Student: The target is a bacterial VapC family toxin from a type II toxin-antitoxin system.

Target sequence: MRYYLDTAPIIYTVETVVQFAPRVDAILARAGLVLITSEMARLECRVKPLRDGNATLLKDFDDYFANTIVELVSLTRDVIDRATEIRAQYNFKTPDSLHLAAAVQARCDVFLTNDLRLSRFTGLTIEVV

Starting binder: QLTEEEEEDDEEMMAYLRQHLTGDQAEYYMGKFRRIREFYKRRGKSRRAARRAFLNLITAVLARMQ

Tutor: Every structure and outcome here is a computed prediction, not a laboratory measurement.

Student: The binder's Leu57, in helix 3, rests against target Val70. Would Leu57→Tyr be an upgrade for binding?

Tutor: Yes, a large predicted upgrade, and it becomes the baseline. Tyrosine lies along target Asn67, Thr68, Ile69 and Val70. Its broad ring probably covers surface that leucine cannot reach.

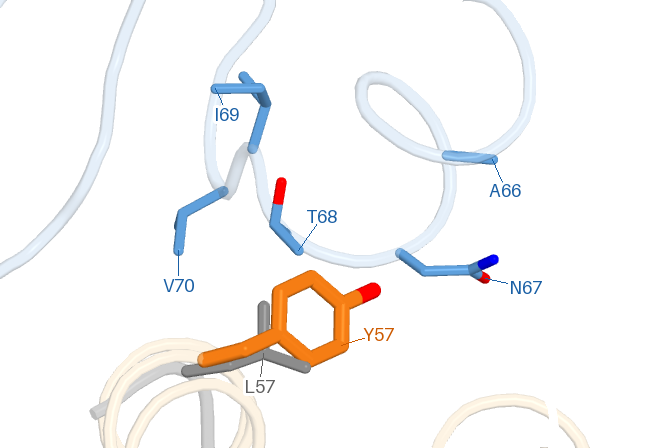
Leu57→Tyr beside target residues Ala66 to Val70, with the old side chain gray, the new one orange and the target's residues blue. Each close-up shows one of several predicted models, with close polar atoms joined by dashes; only those that persist from model to model count as bonds in the text.

Student: Binder Ile36, in helix 2, now touches target Asn67 and Thr68. Would Ile36→Val beat the baseline?

Tutor: Most likely, yes, so it is carried forward. Valine keeps only Asn67, while binder Asn56 regains contact with target Leu33. A smaller side chain may let the helices settle better, though the contacts don't establish that.

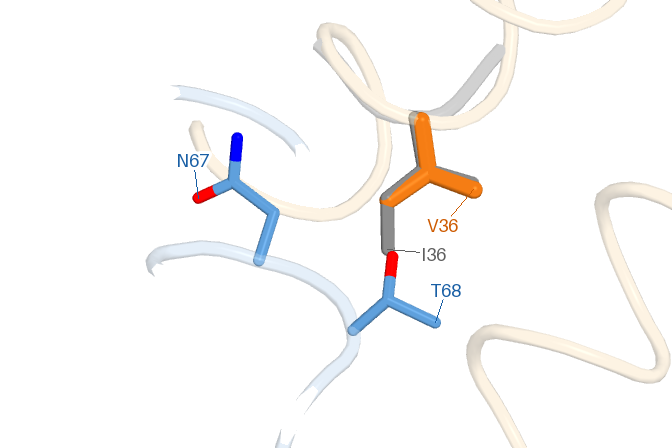
Ile36→Val with target Asn67 and Thr68.

Student: Binder Ala53, in helix 3, has no steady target contact. Is Ala53→Val favourable?

Tutor: Yes, it is predicted to be favourable and joins the baseline. Valine reaches target Thr68, plausibly filling a small gap with nonpolar bulk.

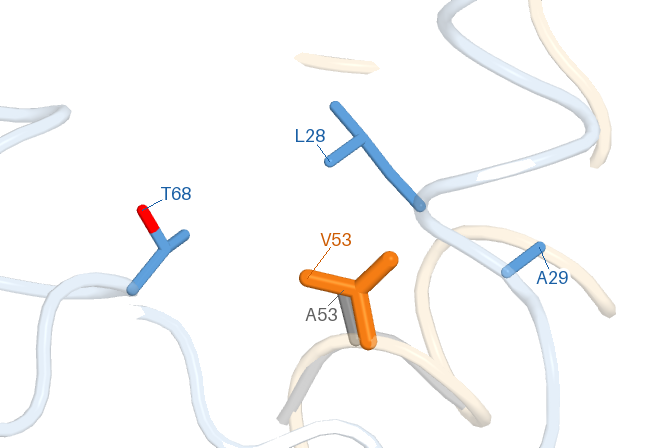
Ala53→Val with target Leu28, Ala29 and Thr68.

Student: Suppose we make Met30→Phe in helix 2, where the methionine has no lasting contact with the target. An upgrade?

Tutor: No, more of a wash in the predictions, so the baseline stays. The ring makes no steady contact either, and extra bulk presumably offers little away from the interface.

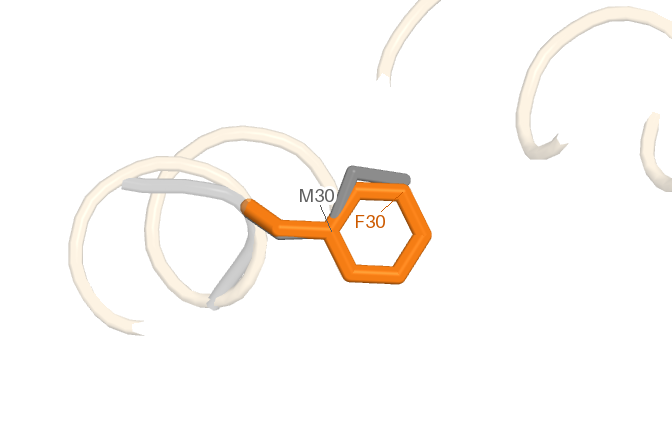
Met30→Phe, with no target residue close enough to be drawn.

Student: Binder Phe39, in helix 2, sits against target Val14 and Tyr64. Would Phe39→Val outdo the baseline?

Tutor: Probably not; it is predicted to fall far short. The mutant has no reliable bound pose. I infer that valine is too short to replace the ring on this hydrophobic patch.

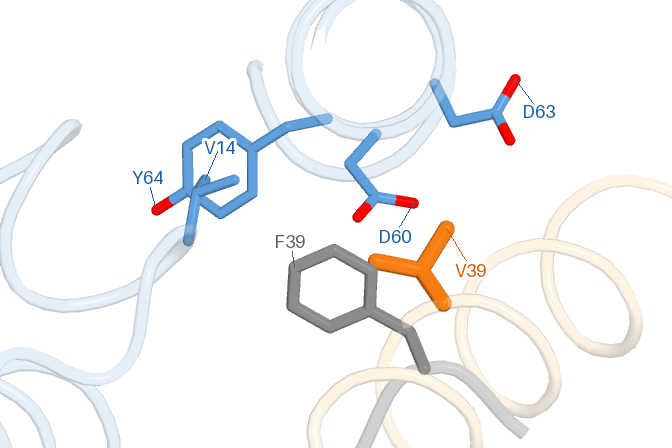
Phe39→Val with target Val14, Asp60, Asp63 and Tyr64.

Student: Lys45, in a binder loop, hydrogen-bonds to target Thr13, touches Thr16 and forms a salt bridge with Asp25. Is Lys45→Arg favourable?

Tutor: It is predicted to be neutral and isn't adopted. Arginine keeps the salt bridge and the bond to Thr13's backbone, trading a bond to that side chain for one to Thr16. Either long, positive residue seems to serve.

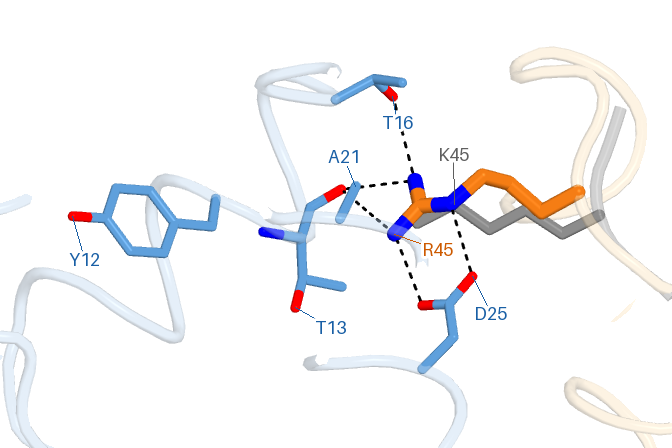
Lys45→Arg with target Thr13, Thr16 and Asp25.

Student: Binder Arg43, in helix 2, bonds to target Val14's backbone and pairs with Asp60. In helix 3, Phe54 grazes target Asn67, and Arg64 contacts Val70, bonding to its backbone. Would Arg43→Leu, Phe54→Pro and Arg64→Tyr together be an upgrade?

Tutor: No, a large predicted downgrade. Leu43 merely touches target Val14, Pro54 makes no steady contact, and the binder's Tyr64 bonds to target Arg2 instead. Losing the salt bridge and putting proline inside a helix could both hurt, but this mutant can't separate the causes.

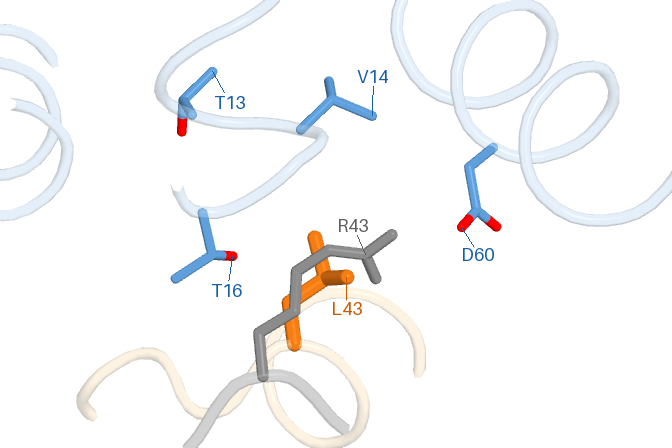
Arg43→Leu with target Thr13, Val14, Thr16 and Asp60.

Student: Binder Asp10, in helix 1, makes no steady contact, Lys45 holds target Thr13 and Asp25, and Ala49, in helix 3, brushes target Ala29. Would Asp10→Ser, Lys45→Arg and Ala49→Val beat the baseline?

Tutor: Most likely, yes, and all three are carried forward. Val49 lies against target Asp25 and Ala29, Arg45 repeats its earlier contacts, and Ser10 stays off the interface. Binder Phe39 also gains target Thr13, and Val53 gains Leu28. Since arginine alone was neutral, valine filling a gap is an appealing explanation, but its effect isn't isolated.

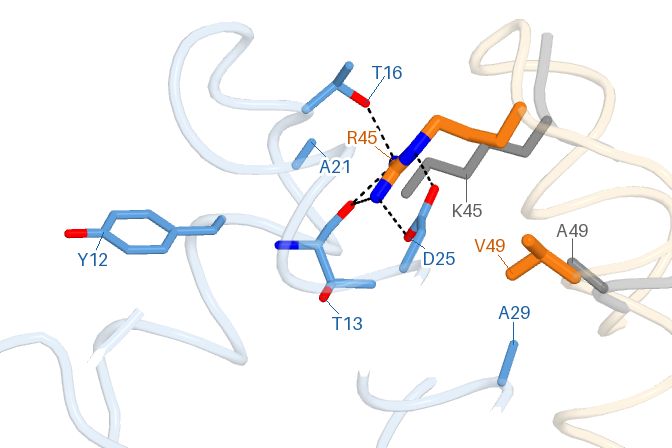
Lys45→Arg and Ala49→Val with target Thr13, Thr16, Asp25 and Ala29.

Student: Binder Arg52, in helix 3, leans on target Ala29 and Ala31. Is Arg52→Gln a favourable change?

Tutor: Neither favourable nor harmful in the predictions, so arginine stays. Glutamine touches both alanines too, suggesting that the charge matters little here.

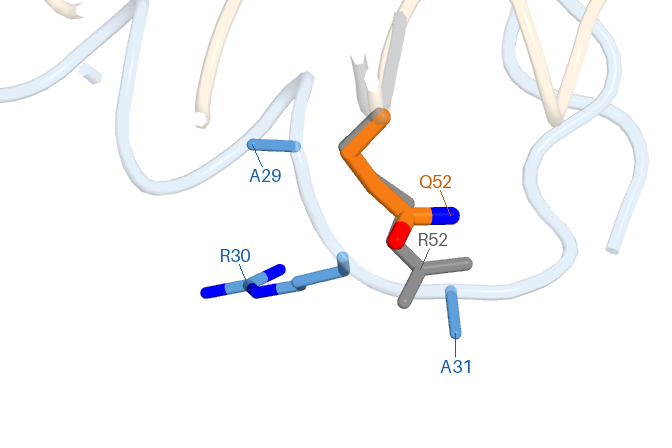
Arg52→Gln with target Ala29, Arg30 and Ala31.

Student: Suppose we make Arg43→Asp alone, where the arginine binds target Asp60 and Val14's backbone. An upgrade?

Tutor: No, a severe predicted downgrade, with no dependable pose. Aspartate cannot donate that hydrogen bond and would bring negative charge near target Asp60. Both mutants lacking Arg43 fare badly, consistent with its being an anchor.

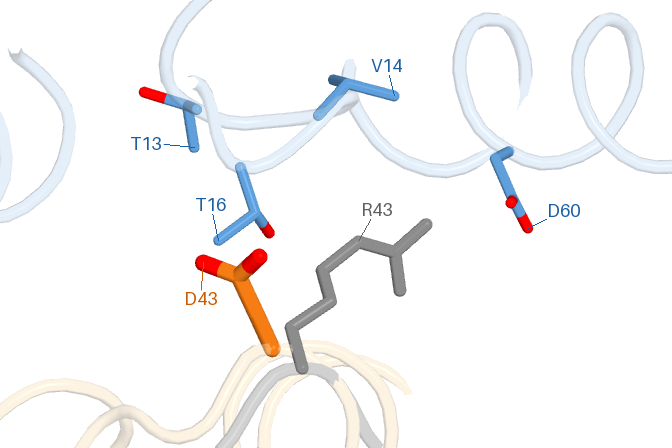
Arg43→Asp, laid onto the earlier design's pose, with target Thr13, Val14, Thr16 and Asp60.

Student: In binder helix 2, Lys32 bonds to target Asn67 and Ala66's backbone, while Tyr40 skims Thr13, Asp25 and Tyr64. Binder Arg52 touches its two alanines. Would Lys32→Ser, Tyr40→Asp and Arg52→Val beat the baseline?

Tutor: Probably not; the mutant is expected to fall short. Ser32 keeps target Asn67 but loses Ala66, Asp40 makes no steady contact, and Val52 retains only Ala29. Binder Phe39 also slips off target Thr13 and Tyr64. The shorter side chains may loosen the fit, but none can be blamed individually.

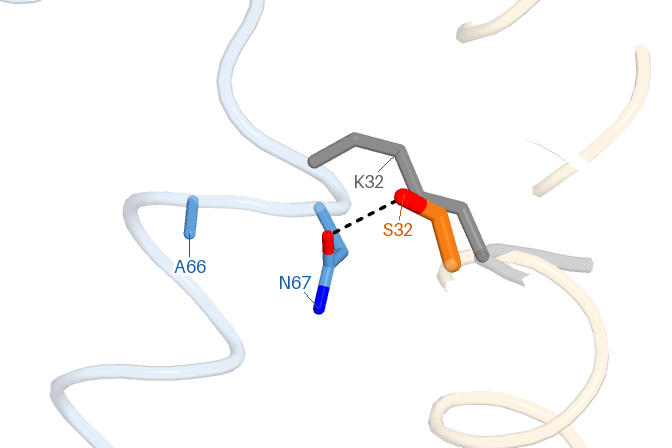
Lys32→Ser with target Ala66 and Asn67.

Student: Binder Arg64 rests on target Val70 and bonds to its backbone. Is Arg64→Lys favourable?

Tutor: It comes out neutral in the predictions, and the baseline stands. Lysine loses the bond and hardly reaches Val70, so that contact appears dispensable.

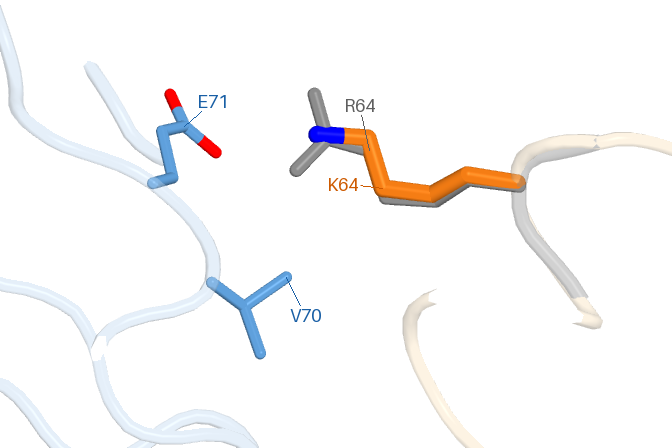
Arg64→Lys with target Val70 and Glu71.

Student: Binder Phe39 now covers target Thr13, Val14 and Tyr64. Would Phe39→Trp be an upgrade?

Tutor: No, the predictions make it a wash, so phenylalanine stays. Tryptophan keeps those contacts and adds a hydrogen bond to target Asp60's backbone. Given the valine result, a large ring seems to matter, with no evident reward for a larger one.

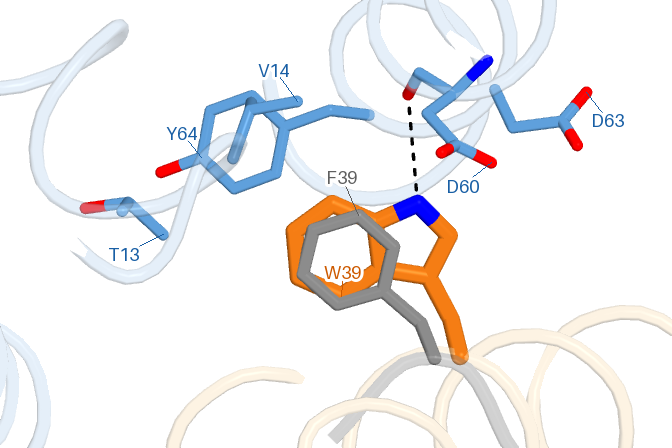
Phe39→Trp with target Thr13, Val14, Asp60 and Tyr64.

Student: Binder Asn56, in helix 3, bonds to the backbones of target Arg30 and Gly32 and touches Leu33. Would Asn56→Leu beat the baseline?

Tutor: Probably not; its predicted binding is far worse. Leucine contacts target Ala31, Gly32 and Leu33, but its side chain cannot hydrogen-bond. This loop's exposed backbone apparently needs a polar partner, and similar size is no substitute.

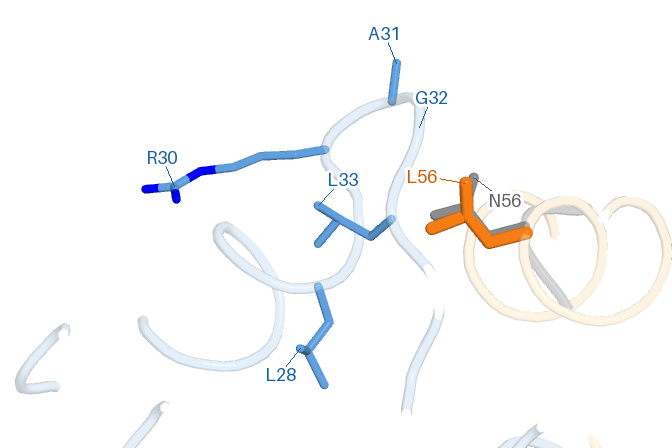
Asn56→Leu with target Arg30, Ala31, Gly32 and Leu33.

Student: Binder Arg45 engages target Thr13, Thr16 and Asp25, Arg52 meets Ala29 and Ala31, and the binder's Ala60, in helix 3, sits on target Val34 and Val70. Are Arg45→Gly, Arg52→Lys and Ala60→Glu favourable together?

Tutor: No, they are predicted to be unfavourable. Gly45 loses the whole network, Lys52 keeps only target Ala29, and Glu60 puts a charge against the two valines. Either the lost salt bridge or that poorly matched charge could be responsible.

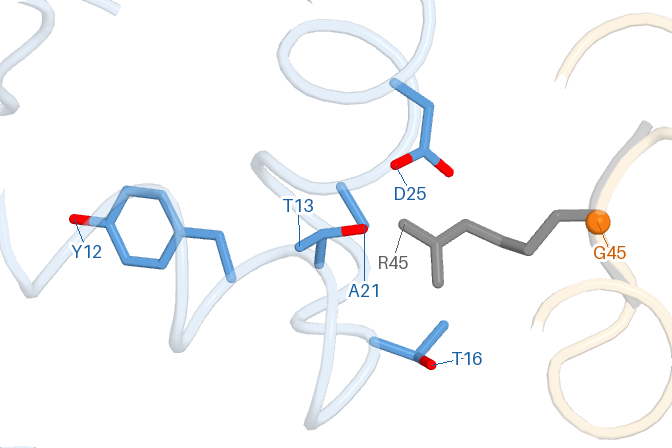
Arg45→Gly with target Thr13, Thr16 and Asp25.

Student: Binder Arg35, in helix 2, just reaches target Asn67, Arg52 has its alanines, and Tyr57 spans target Asn67 to Val70. Would Arg35→Glu, Arg52→Pro and Tyr57→Phe be an upgrade?

Tutor: No, a predicted wash, and none is kept. Glu35 bonds to target Asn67 but sits near the like-charged Asp63, and Pro52 keeps only Ala29. Phe57 preserves the tyrosine's contacts, suggesting the ring matters more than the hydroxyl, although opposing effects could cancel.

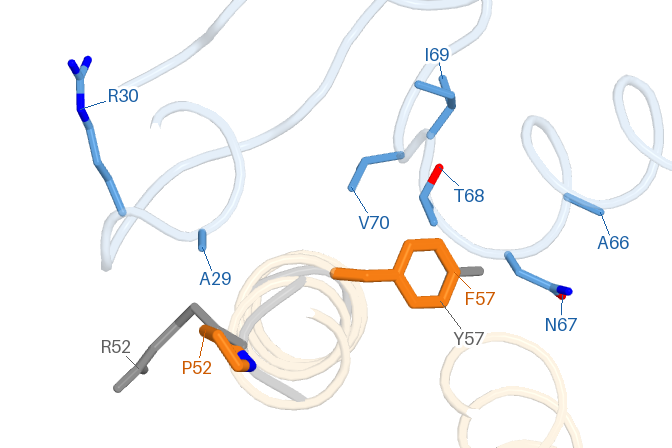
Tyr57→Phe and Arg52→Pro with target Ala29, Arg30 and Ala66 to Val70.

Student: Binder Phe54 only grazes target Asn67. Would Phe54→Tyr beat the baseline?

Tutor: Probably not; they are predicted to be even, so nothing changes. Tyrosine is just as marginal, and its hydroxyl finds no steady partner on the target.

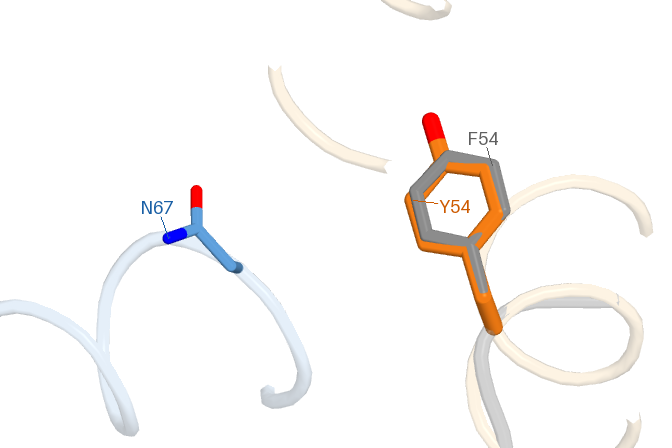
Phe54→Tyr with target Asn67.

Student: Binder Val49 lies against target Asp25 and Ala29. Is Val49→Leu favourable?

Tutor: The prediction is neutral, and valine stays. Leucine touches the same pair, while nearby contacts are both gained and lost. The site seems to accept either size.

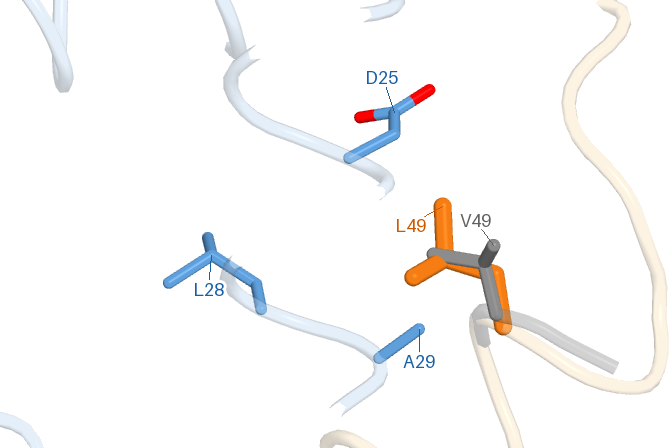
Val49→Leu with target Asp25, Leu28 and Ala29.

Student: Suppose we make Arg45→Gln, where the arginine bonds to target Thr13 and Thr16 and pairs with Asp25. An upgrade?

Tutor: No, a predicted downgrade. Glutamine hydrogen-bonds to Asp25 but loses the salt bridge and both threonines, and binder Val49 loses its contacts. Since lysine and arginine perform alike, length and positive charge are probably what count.

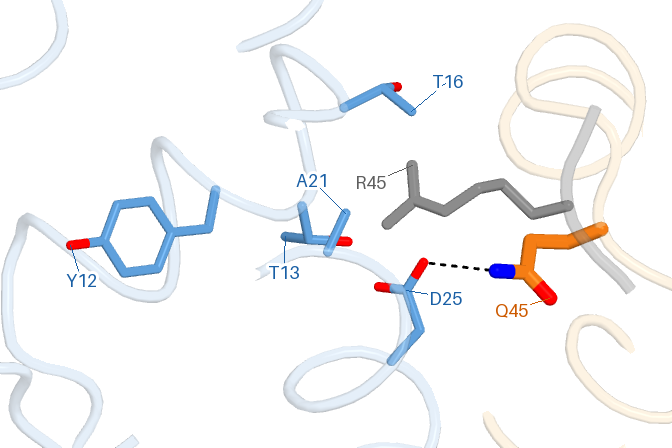
Arg45→Gln with target Thr13, Thr16 and Asp25.

Student: Which design comes out best, and what does this target want?

Tutor: The best carries Asp10→Ser, Ile36→Val, Lys45→Arg, Ala49→Val, Ala53→Val and Leu57→Tyr. It is predicted to bind far better than the starting design, with a confidently modelled interface.

Its sequence is: QLTEEEEEDSEEMMAYLRQHLTGDQAEYYMGKFRRVREFYKRRGRSRRVARRVFLNYITAVLARMQ

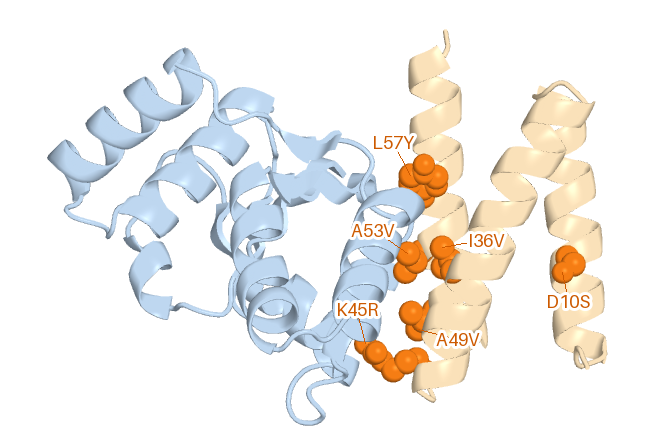
The whole final complex, with the target pale blue, the binder pale orange and the side chains that differ from the start as orange spheres.

The predictions favour aromatic rings at two binder positions: 39, against target Val14 and Tyr64, and 57, along target Asn67 to Val70. They favour arginine at binder 43 for target Asp60, lysine or arginine at binder 45 for target Asp25, and asparagine at binder 56 for the backbone of target Arg30 and Gly32. Compact valines suit binder 36 and 53, and valine or leucine fits at 49. Binder positions 30, 52, 54 and 64 tolerate the single changes tried, without gain.

The predictions argue against shrinking the ring at 39, removing the positive charge at 43 or 45, and replacing the hydrogen bonds at 56 with hydrophobic contact. Proline at 54 and glutamate at binder 60 also deserve caution, though each appears only alongside other changes.